The target is the DNA-binding transcriptional activator DecR from Deinococci.

Target sequence: MDETDRKLLGLLQQNAHTSRAELAQAVGLSPAGVHKRLHKLHTEGYIRRTVGILDRGKLGLDLLCFLKLTFKDNLEAANLPALRRAVEGLPEVLECYTLTGSDDALLKVAVRDHVALRDFLRRFSESQQVVGRVETCIVLEEFKEGTAFPL

Starting nanobody, numbered sequentially along the chain: QVQLVESGGGLVQAGGSLRLSCAASRRLSYLLLMAWFRQAPGKEREFVAKILGYNDRTTYGDSVKGRFTISRDKGKNTVYLQMDSLKPEDTAVYYCAAIGLTFDFDGDPGYDYWGQGTQVTVSS

The two are predicted to dock like this:
């Protein structure tokens, strides 16, 4: 990946709808040259997918939470495949990670309100036996959200 | 661990007003919600009002809508229940309750913390 590829990725991370003509002007290539580079970046997996970023508030998902998870057993004994299957079946879960430190895992969850949160927690509890306790951290204010990596 | 302490109960004439307080040992932002319940002799415990810890939205039981107001003091860990236009039917022990942000999957559902209760008596 060269400096031209880095510039293209940078522009696309800011706006995936940046036209081939605009990209070509920015990097000093023909539109065909940009096309070939974008195809290579896609096939080599630098660009994994393209998605729309939605406005959570307009969808009525007023409650954004980080849930700190404590497993019933230690991390090495935990049935992580079961946890993975459970979170994959729960559309409210946006992100799920196992962590170093005092918590075993972390979920990012979006729901409509506190009633939906309690319903989600009940369904999550029923869907797996890995997690014993959840500490809910409700997001009060969002200062920064993004998907762009520094290049 | 959260401790809840109610105060402000007493005897009042019908049509009168009373203000209950519930002091929490933690800031309300450490709780999902706080609520008031009441229980008259021989009756089931009845939901009165609740206030959410994260956005202060309130909900009321049908029997108290328009007469009771739940609020909080953001500078203190205290929730209030202002009771206006009191009726003899409002006579009960009033309980403060809360749901925390920690959820134990092996624990019982419902409210995590309860106060000791405060008696409200409304005379004819």
């Amino acid at each position: 990946m060269d400096e031209t590829d880095r510039k293209l990725l940078g522009l696309l991370q800011q706006n995936a709808h940046t036209s081939r003509a605009e990209l070509a002007q920015a990097v000093g290539l023909s539109p065909a040259g940009v096309h070939k580079r974008l195809h290579k970046l896609h096939t080599e997996g630098y660009i994994r997918r393209t998605v729309g970023i939605l406005d959570r508030g307009k969808l009525g998902l007023d409650l954004l939470c980080f849930l700190k998870l404590t497993f019933k057993d230690n991390l090495e004994a935990a049935n992580l495949p079961a946890l993975r299957r459970a979170v994959e079946g729960l559309p409210e879960v946006l992100e799920c990670y196992t962590l170093t430190g005092s918590d075993d895992a972390l979920l990012k969850v979006a729901v409509r309100d506190h009633v939906a949160l309690r319903d989600f927690l009940r369904r999550f509890s029923e869907s797996q036996q890995v997690v014993g306790r959840v500490e809910t951290c409700i997001v009060l204010e969002e200062f920064k959200e993004g998907t762009a990596f520094p290049l | 661990q959260v401790q809840l302490v109610e105060s402000g109960g007493g005897l009042v004439q019908a049509g009168g007003s009373l203000r209950l307080s519930c002091a929490a040992s933690r800031r309300l932002s450490y709780l999902l919600l706080m609520a008031w319940f009441r229980q008259a002799p021989g009756k089931e415990r009845e939901f009165v009002a609740k206030i959410l810890g994260y956005n202060d939205r309130t909900t009321y039981g049908d029997s108290v809508k328009g007469r009771f107001t739940i609020s909080r003091d953001k500078g203190k860990n205290t929730v209030y229940l202002q009771m206006d236009s009191l009726k003899p039917e409002d006579t009960a022990v009033y309980y403060c309750a809360a749901i925390g942000l920690t959820f134990d999957f092996d624990g019982d559902p419902g409210y995590d913390y309860w106060g000791q209760g405060t008696q409200v008596t409304v005379s004819s």

All structures and binding outcomes here are computed predictions, and none has been measured in an experiment.

## Step 1: positions 103 and 104

Arginine in place of Phe103 and histidine in place of Asp104, both in the nanobody's CDR3, are predicted to be damaging. The model cannot place the nanobody reliably before or after, so contacts offer no explanation. The starting sequence remains the working design.

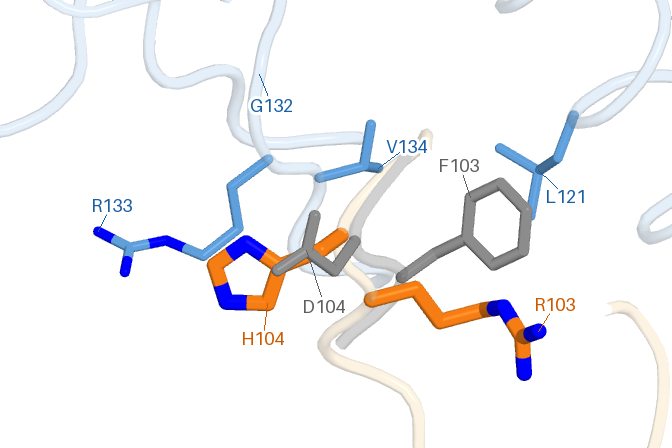
Arginine at 103 and histidine at 104 near target Leu121, Arg133 and Val134, with old side chains gray, new ones orange and target residues blue. Throughout, dashed lines are the polar contacts of just the one model drawn; the text follows the consensus of the predictions, so the two can differ.

## Step 2: positions 52 and 101

Threonine in place of Leu52 (CDR2) and histidine in place of Leu101 (CDR3) are expected to hurt. Both make the binder more polar, but its placement is still too uncertain to interpret. Both leucines stay.

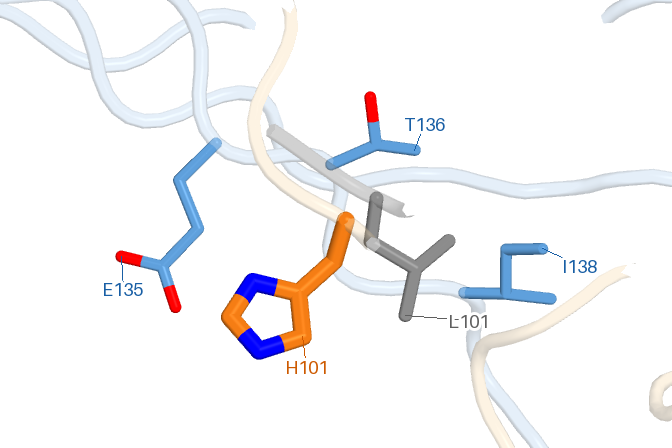
Histidine in place of Leu101, near target Glu135, Thr136 and Ile138.

## Step 3: positions 100 and 105

Serine in place of Gly100 and leucine in place of Phe105, both in CDR3, are predicted to be advantageous and enter the working design. A well-defined complex now appears. Leu105 nestles against target Phe124, Ser125, Val131, Gly132 and Val134, and its backbone hydrogen-bonds to Ser125 and Gly132. A branched aliphatic side chain plausibly suits this largely nonpolar patch. Ser100 makes no lasting contact, though it could influence the loop's shape.

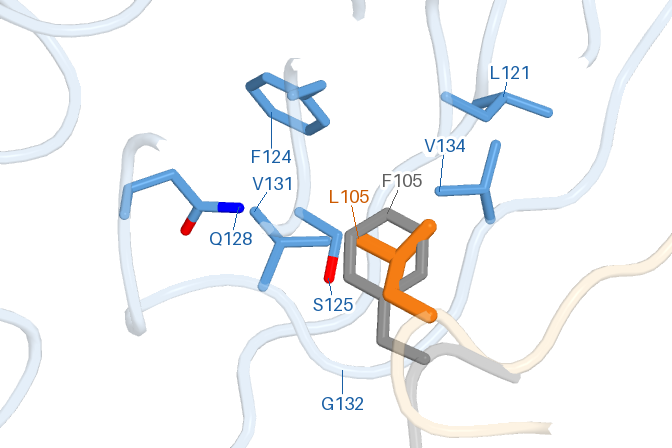
Leucine in place of Phe105, among target Phe124, Ser125, Val131, Gly132 and Val134.

## Step 4: positions 53 and 109

Isoleucine in place of Gly53 (CDR2) and leucine in place of Pro109 (CDR3) are expected to help, and both are kept. The proline only grazed target Arg118, whereas Leu109 hydrogen-bonds to it through the backbone and rests on Leu121 and Arg122 of the same helix. This may outweigh binder Phe103 losing contact with Arg118. Position 53 has no persistent contact either way.

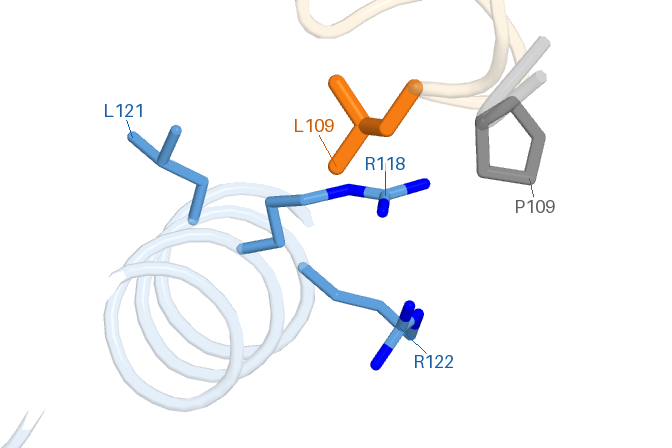
Leucine in place of Pro109, beside target Arg118, Leu121 and Arg122.

## Step 5: positions 56 and 57

Glycine in place of Asp56 and alanine in place of Arg57 are predicted to be tolerated. Neither CDR2 position engages the target before or after, which probably explains the lack of effect. The working design is unchanged.

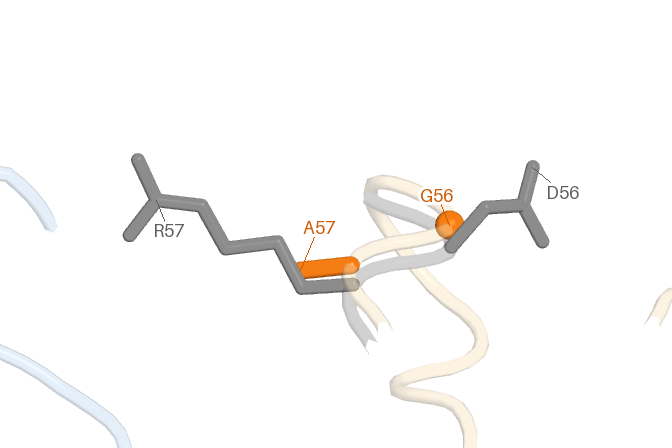
Glycine in place of Asp56 and alanine in place of Arg57, with no target residue close enough to draw.

## Step 6: positions 57 and 103

Alanine in place of Arg57, now with tyrosine in place of Phe103, is expected to make little difference, and the pair is not adopted. Position 57 still makes no stable contact. Tyr103 keeps the phenylalanine's packing on target Leu121 and its backbone pairing with Val134, but no longer touches Thr136. Binder Leu101 also loses a hydrogen bond to Thr136, and Leu109 leaves target Leu121.

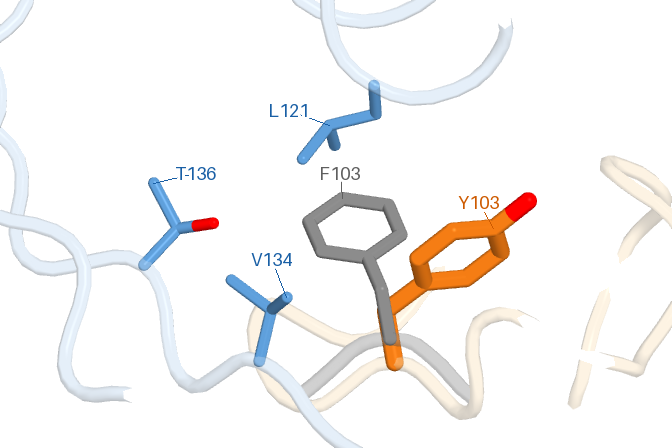
Tyrosine in place of Phe103, near target Leu121, Val134 and Thr136.

## Step 7: positions 103 and 106

Tyrosine in place of Phe103, combined with glycine in place of Asp106, is predicted to be advantageous. Both join the working design. The contact changes around Tyr103 repeat those of step 6, which points to position 106 or the combination as the source of the gain.

The salt bridge from Asp106 to target Lys72 disappears, and Gly106 takes over from Leu105 in hydrogen-bonding to target Ser125. Binder Asp104 now forms a salt bridge with target Arg133, and Leu105 packs against that arginine too. Glycine's flexibility may let the loop settle along this strand.

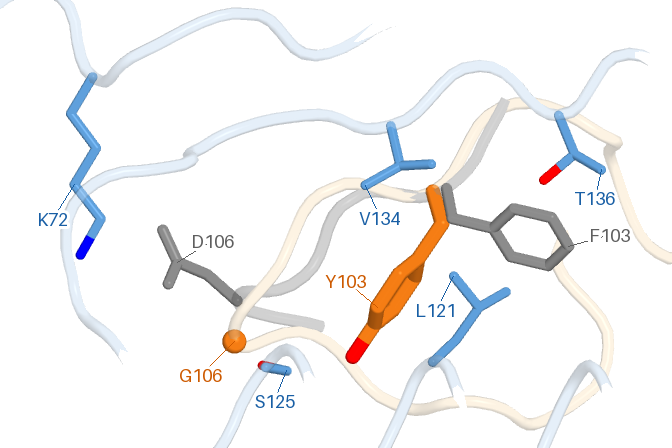
Tyrosine at 103 and glycine at 106, with target Lys72, Leu121, Ser125, Val134 and Thr136.

## Step 8: positions 52 and 105

The prediction is damaging for methionine in place of Leu52 with phenylalanine in place of Leu105, so both are dropped. Met52 still touches target His114, and Phe105 covers the leucine's patch except for Arg133. Elsewhere, binder Leu32 loses target Arg118, Tyr103 loses Leu121, and Gly106 loses its bond to Ser125. The larger ring may displace the loop, which would agree with step 3, although neither step isolates it.

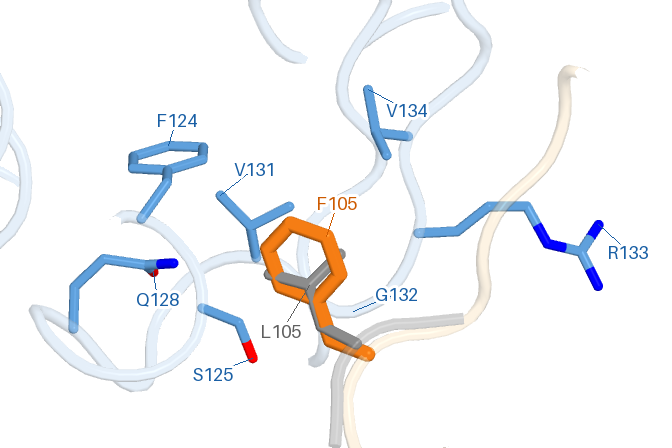
Phenylalanine in place of Leu105, against target Phe124, Ser125, Val131, Arg133 and Val134.

## Step 9: positions 50 and 107

Phenylalanine in place of Lys50 (CDR2) and arginine in place of Gly107 (CDR3) are expected to help and are carried forward. The lysine hydrogen-bonded to target His114, while the phenylalanine packs against it, perhaps sparing the cost of burying a charge. Position 107 has no consistent contact in either form, though an indirect contribution is possible. The gain comes despite Gly106 losing its bond to target Ser125.

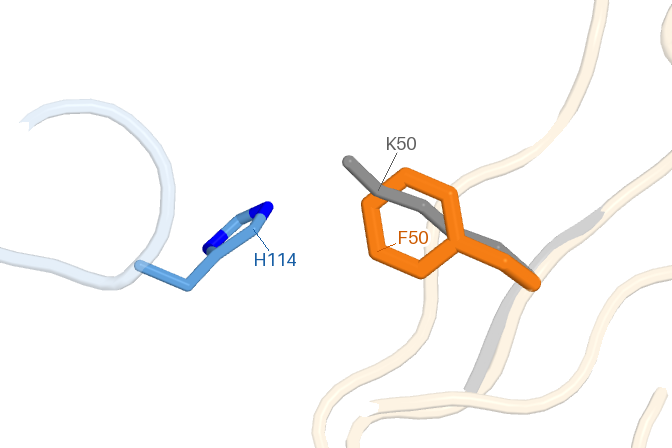
Phenylalanine in place of Lys50, next to target His114.

## Step 10: positions 103 and 110

Serine in place of Tyr103 and arginine in place of Gly110 are expected to hurt, and the working design stands. Ser103 preserves the backbone pairing with target Val134 but seems too small to cover Leu121. Binder Leu105 also loses target Arg133. Arg110, like the glycine, only brushes target Arg118, while adding a like charge nearby.

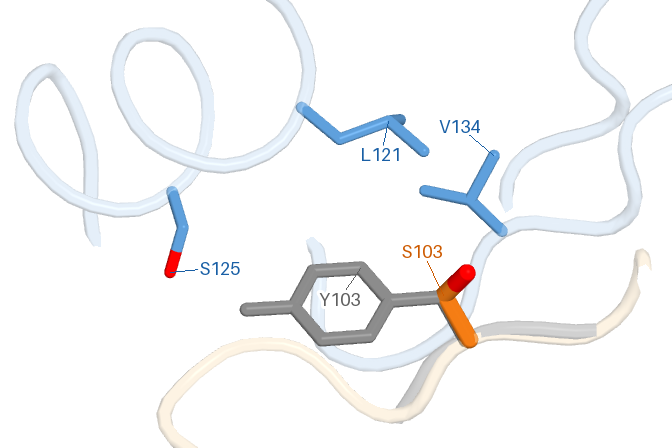
Serine in place of Tyr103, near target Leu121, Ser125 and Val134.

## Step 11: positions 33 and 52

Threonine in place of Leu33 (CDR1) and arginine in place of Leu52 are predicted to be severely damaging and are discarded. Leu52 packed against target His114 and Leu33 touched it lightly, but the mutant has no reliable binding arrangement. Polar or charged groups may fit poorly in the hydrophobic cluster around that histidine.

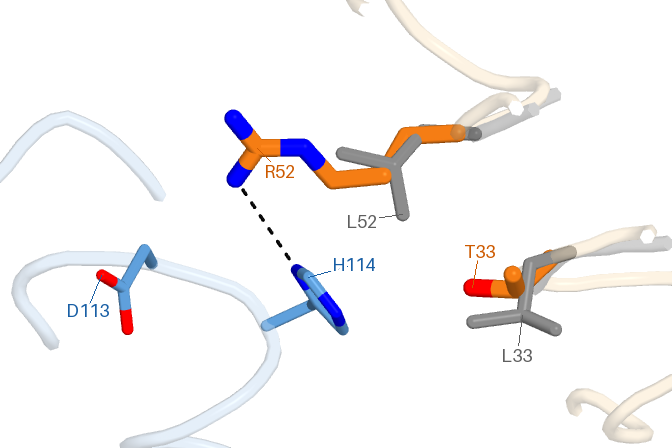
Arginine at 52 and threonine at 33, near target Asp113 and His114.

## Step 12: positions 101 and 106

Phenylalanine in place of Leu101 and proline in place of Gly106 are expected to hurt greatly, and neither is kept. Phe101 retains the backbone pairing with target Thr136 and the packing on Thr136 and Ile138. Pro106 skims target Ser125 as the glycine did. Binder Tyr103 gains contact with target Val134, while Leu105 loses Arg133. These small shifts do not explain so large a drop, though proline might strain the loop.

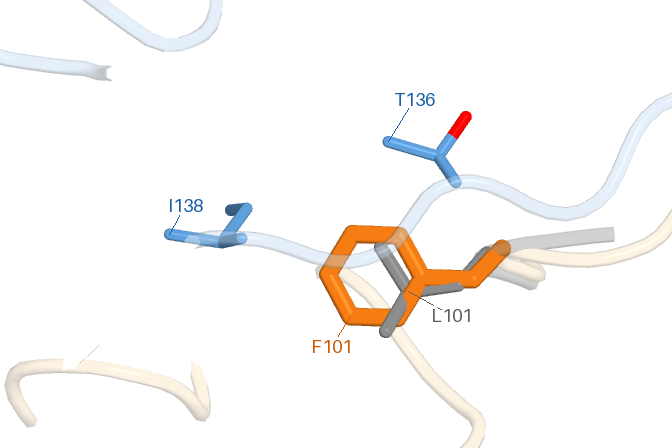
Phenylalanine in place of Leu101, against target Thr136 and Ile138.

## Step 13: positions 34 and 102

Valine in place of both Met34 (CDR1) and Thr102 (CDR3) is predicted to be tolerated, without a gain that would change the working design. Position 34 stays out of the interface. Val102 lies against target Arg133, as the similarly shaped threonine did, and also reaches Glu135. The threonine's hydroxyl appears dispensable.

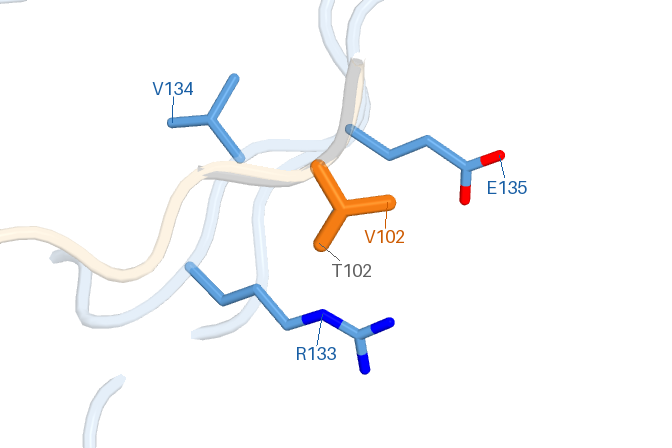
Valine in place of Thr102, alongside target Arg133, Val134 and Glu135.

## Step 14: positions 50 and 101

Valine in place of Phe50 and methionine in place of Leu101 are predicted to be damaging, so both are set aside. Met101 reproduces the leucine's contacts with target Thr136 and Ile138, but Val50 no longer reaches His114, making the shorter side chain the likelier cause. Binder Gly106 regains its bond to target Ser125 without rescuing the design.

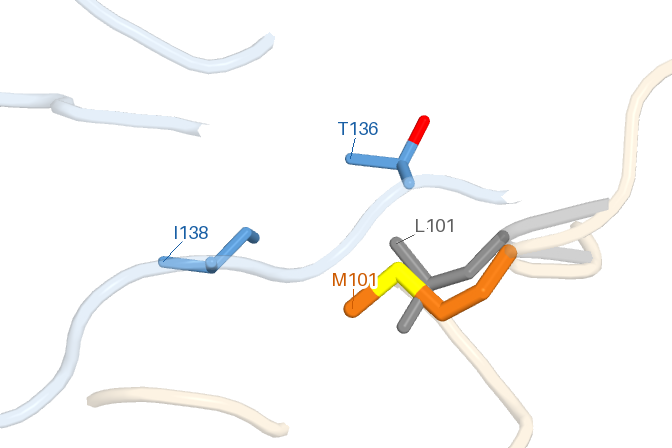
Methionine in place of Leu101, beside target Thr136 and Ile138.

## Step 15: positions 50 and 105

Tryptophan in place of Phe50 and glutamine in place of Leu105 are expected to hurt and are not retained. Trp50 still packs against target His114. Gln105 keeps the backbone pairing with target Gly132, hydrogen-bonds to Ser125 and touches Lys72, but abandons Phe124, Val131, Arg133 and Val134. Binder Tyr103 also loses target Leu121. The new polar bonds seem a poor exchange for the hydrophobic packing.

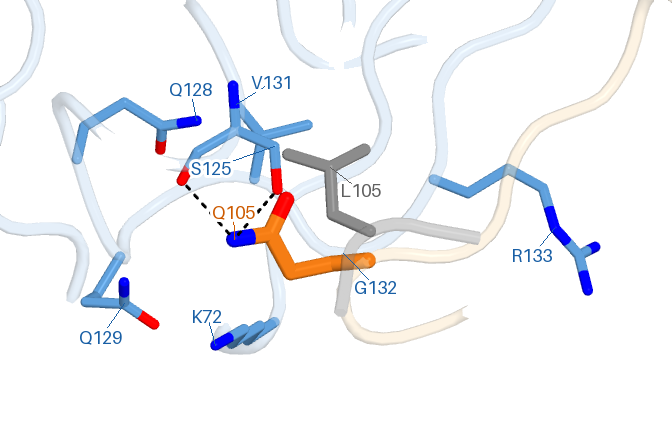
Glutamine in place of Leu105, near target Lys72, Ser125, Val131 and Gly132.

## Step 16: positions 54 and 109

Leucine in place of Tyr54 (CDR2) and glycine in place of Leu109 are predicted to be highly damaging, and both are rejected. Tyr54 covered target Leu63 and Ile138, while Leu109 lay on Arg118 and Arg122. With both shortened, the model no longer settles on a complex, and either loss could be responsible.

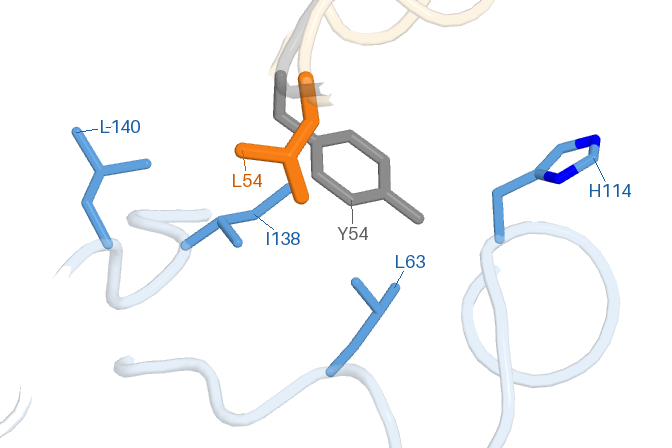
Leucine in place of Tyr54, near target Leu63, Ile138 and Leu140.

## Step 17: positions 99 and 103

Valine in place of Ile99 (CDR3) and arginine in place of Tyr103 are expected to hurt, leaving the working design as it was. Val99 makes fuller contact with target Arg118 than the isoleucine did. Arg103 keeps the backbone pairing with target Val134, but gives up Leu121 and brings a positive charge close to Arg118, probably causing repulsion. Binder Leu105 loses target Arg133, and Gly106 regains its bond to Ser125.

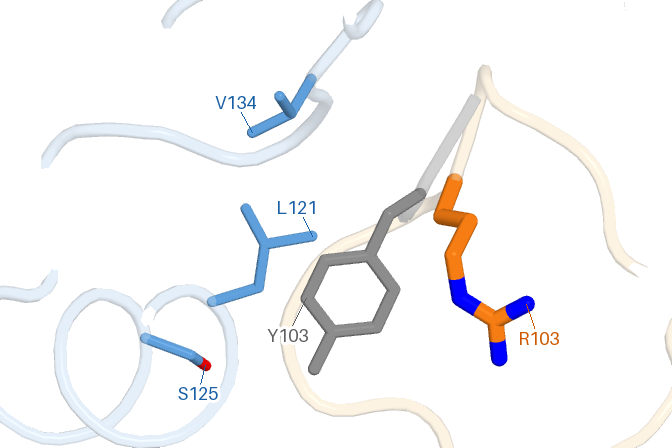
Arginine in place of Tyr103, near target Leu121, Ser125 and Val134.

## Step 18: positions 32 and 54

Tyrosine in place of Leu32 (CDR1) and methionine in place of Tyr54 are predicted to be very damaging and are not carried forward. Leu32 sat against target His114 and Arg118, and Tyr54 against Leu63 and Ile138, but the mutant cannot be placed with confidence. A ring may crowd position 32. Together with step 16, the result also suggests, without proving, that position 54 needs its aromatic side chain.

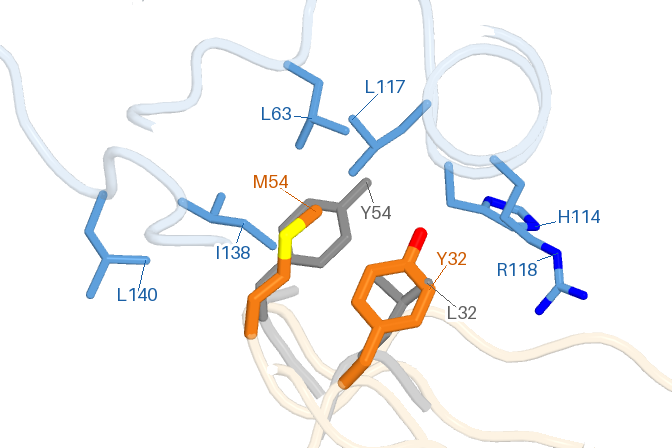
Tyrosine at 32 and methionine at 54, with target Leu63, His114, Arg118 and Ile138.

## The resulting design

The best design is the one reached in step 9, carrying Phe50, Ile53, Ser100, Tyr103, Leu105, Gly106, Arg107 and Leu109. It is predicted to bind far better than the starting nanobody, with a confidently modelled interface.

Final sequence: QVQLVESGGGLVQAGGSLRLSCAASRRLSYLLLMAWFRQAPGKEREFVAFILIYNDRTTYGDSVKGRFTISRDKGKNTVYLQMDSLKPEDTAVYYCAAISLTYDLGRDLGYDYWGQGTQVTVSS

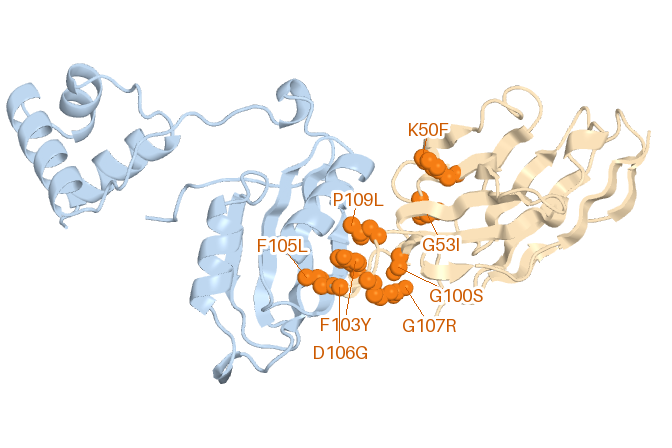
The final complex, with the target pale blue, the binder pale orange and side chains that differ from the start as orange spheres.

## What the predictions favor for DecR

Because mutations came in pairs, these preferences are inferences. The predictions favor a CDR3 that runs along the target's strand, with the backbones of binder residues 101, 103 and 105 pairing with target Thr136, Val134 and Gly132. Side chains still matter, since several poorer designs keep this pairing. The favored ones are leucine at 101 against target Ile138, tyrosine or phenylalanine at 103 over Leu121, and leucine at 105 in the patch around Phe124, Val131 and Val134. Binder Asp104 complements target Arg133, position 102 accepts threonine or valine, and glycine suits 106.

Around that strand, the predictions favor hydrophobic cover. Binder Leu32, Phe50 and Leu52 surround target His114, Leu109 rests on target Arg118 and Arg122, and binder Tyr54 covers target Leu63 and Ile138. Binder positions 34, 56 and 57 appear permissive.

The changes to avoid are shrinking binder residues 50, 54, 103 or 109, adding positive charge at 52 or near target Arg118, placing rings at 32, 101 or 105, and putting proline at 106. Extra hydrogen bonds to target Ser125 are not expected to compensate for lost hydrophobic packing.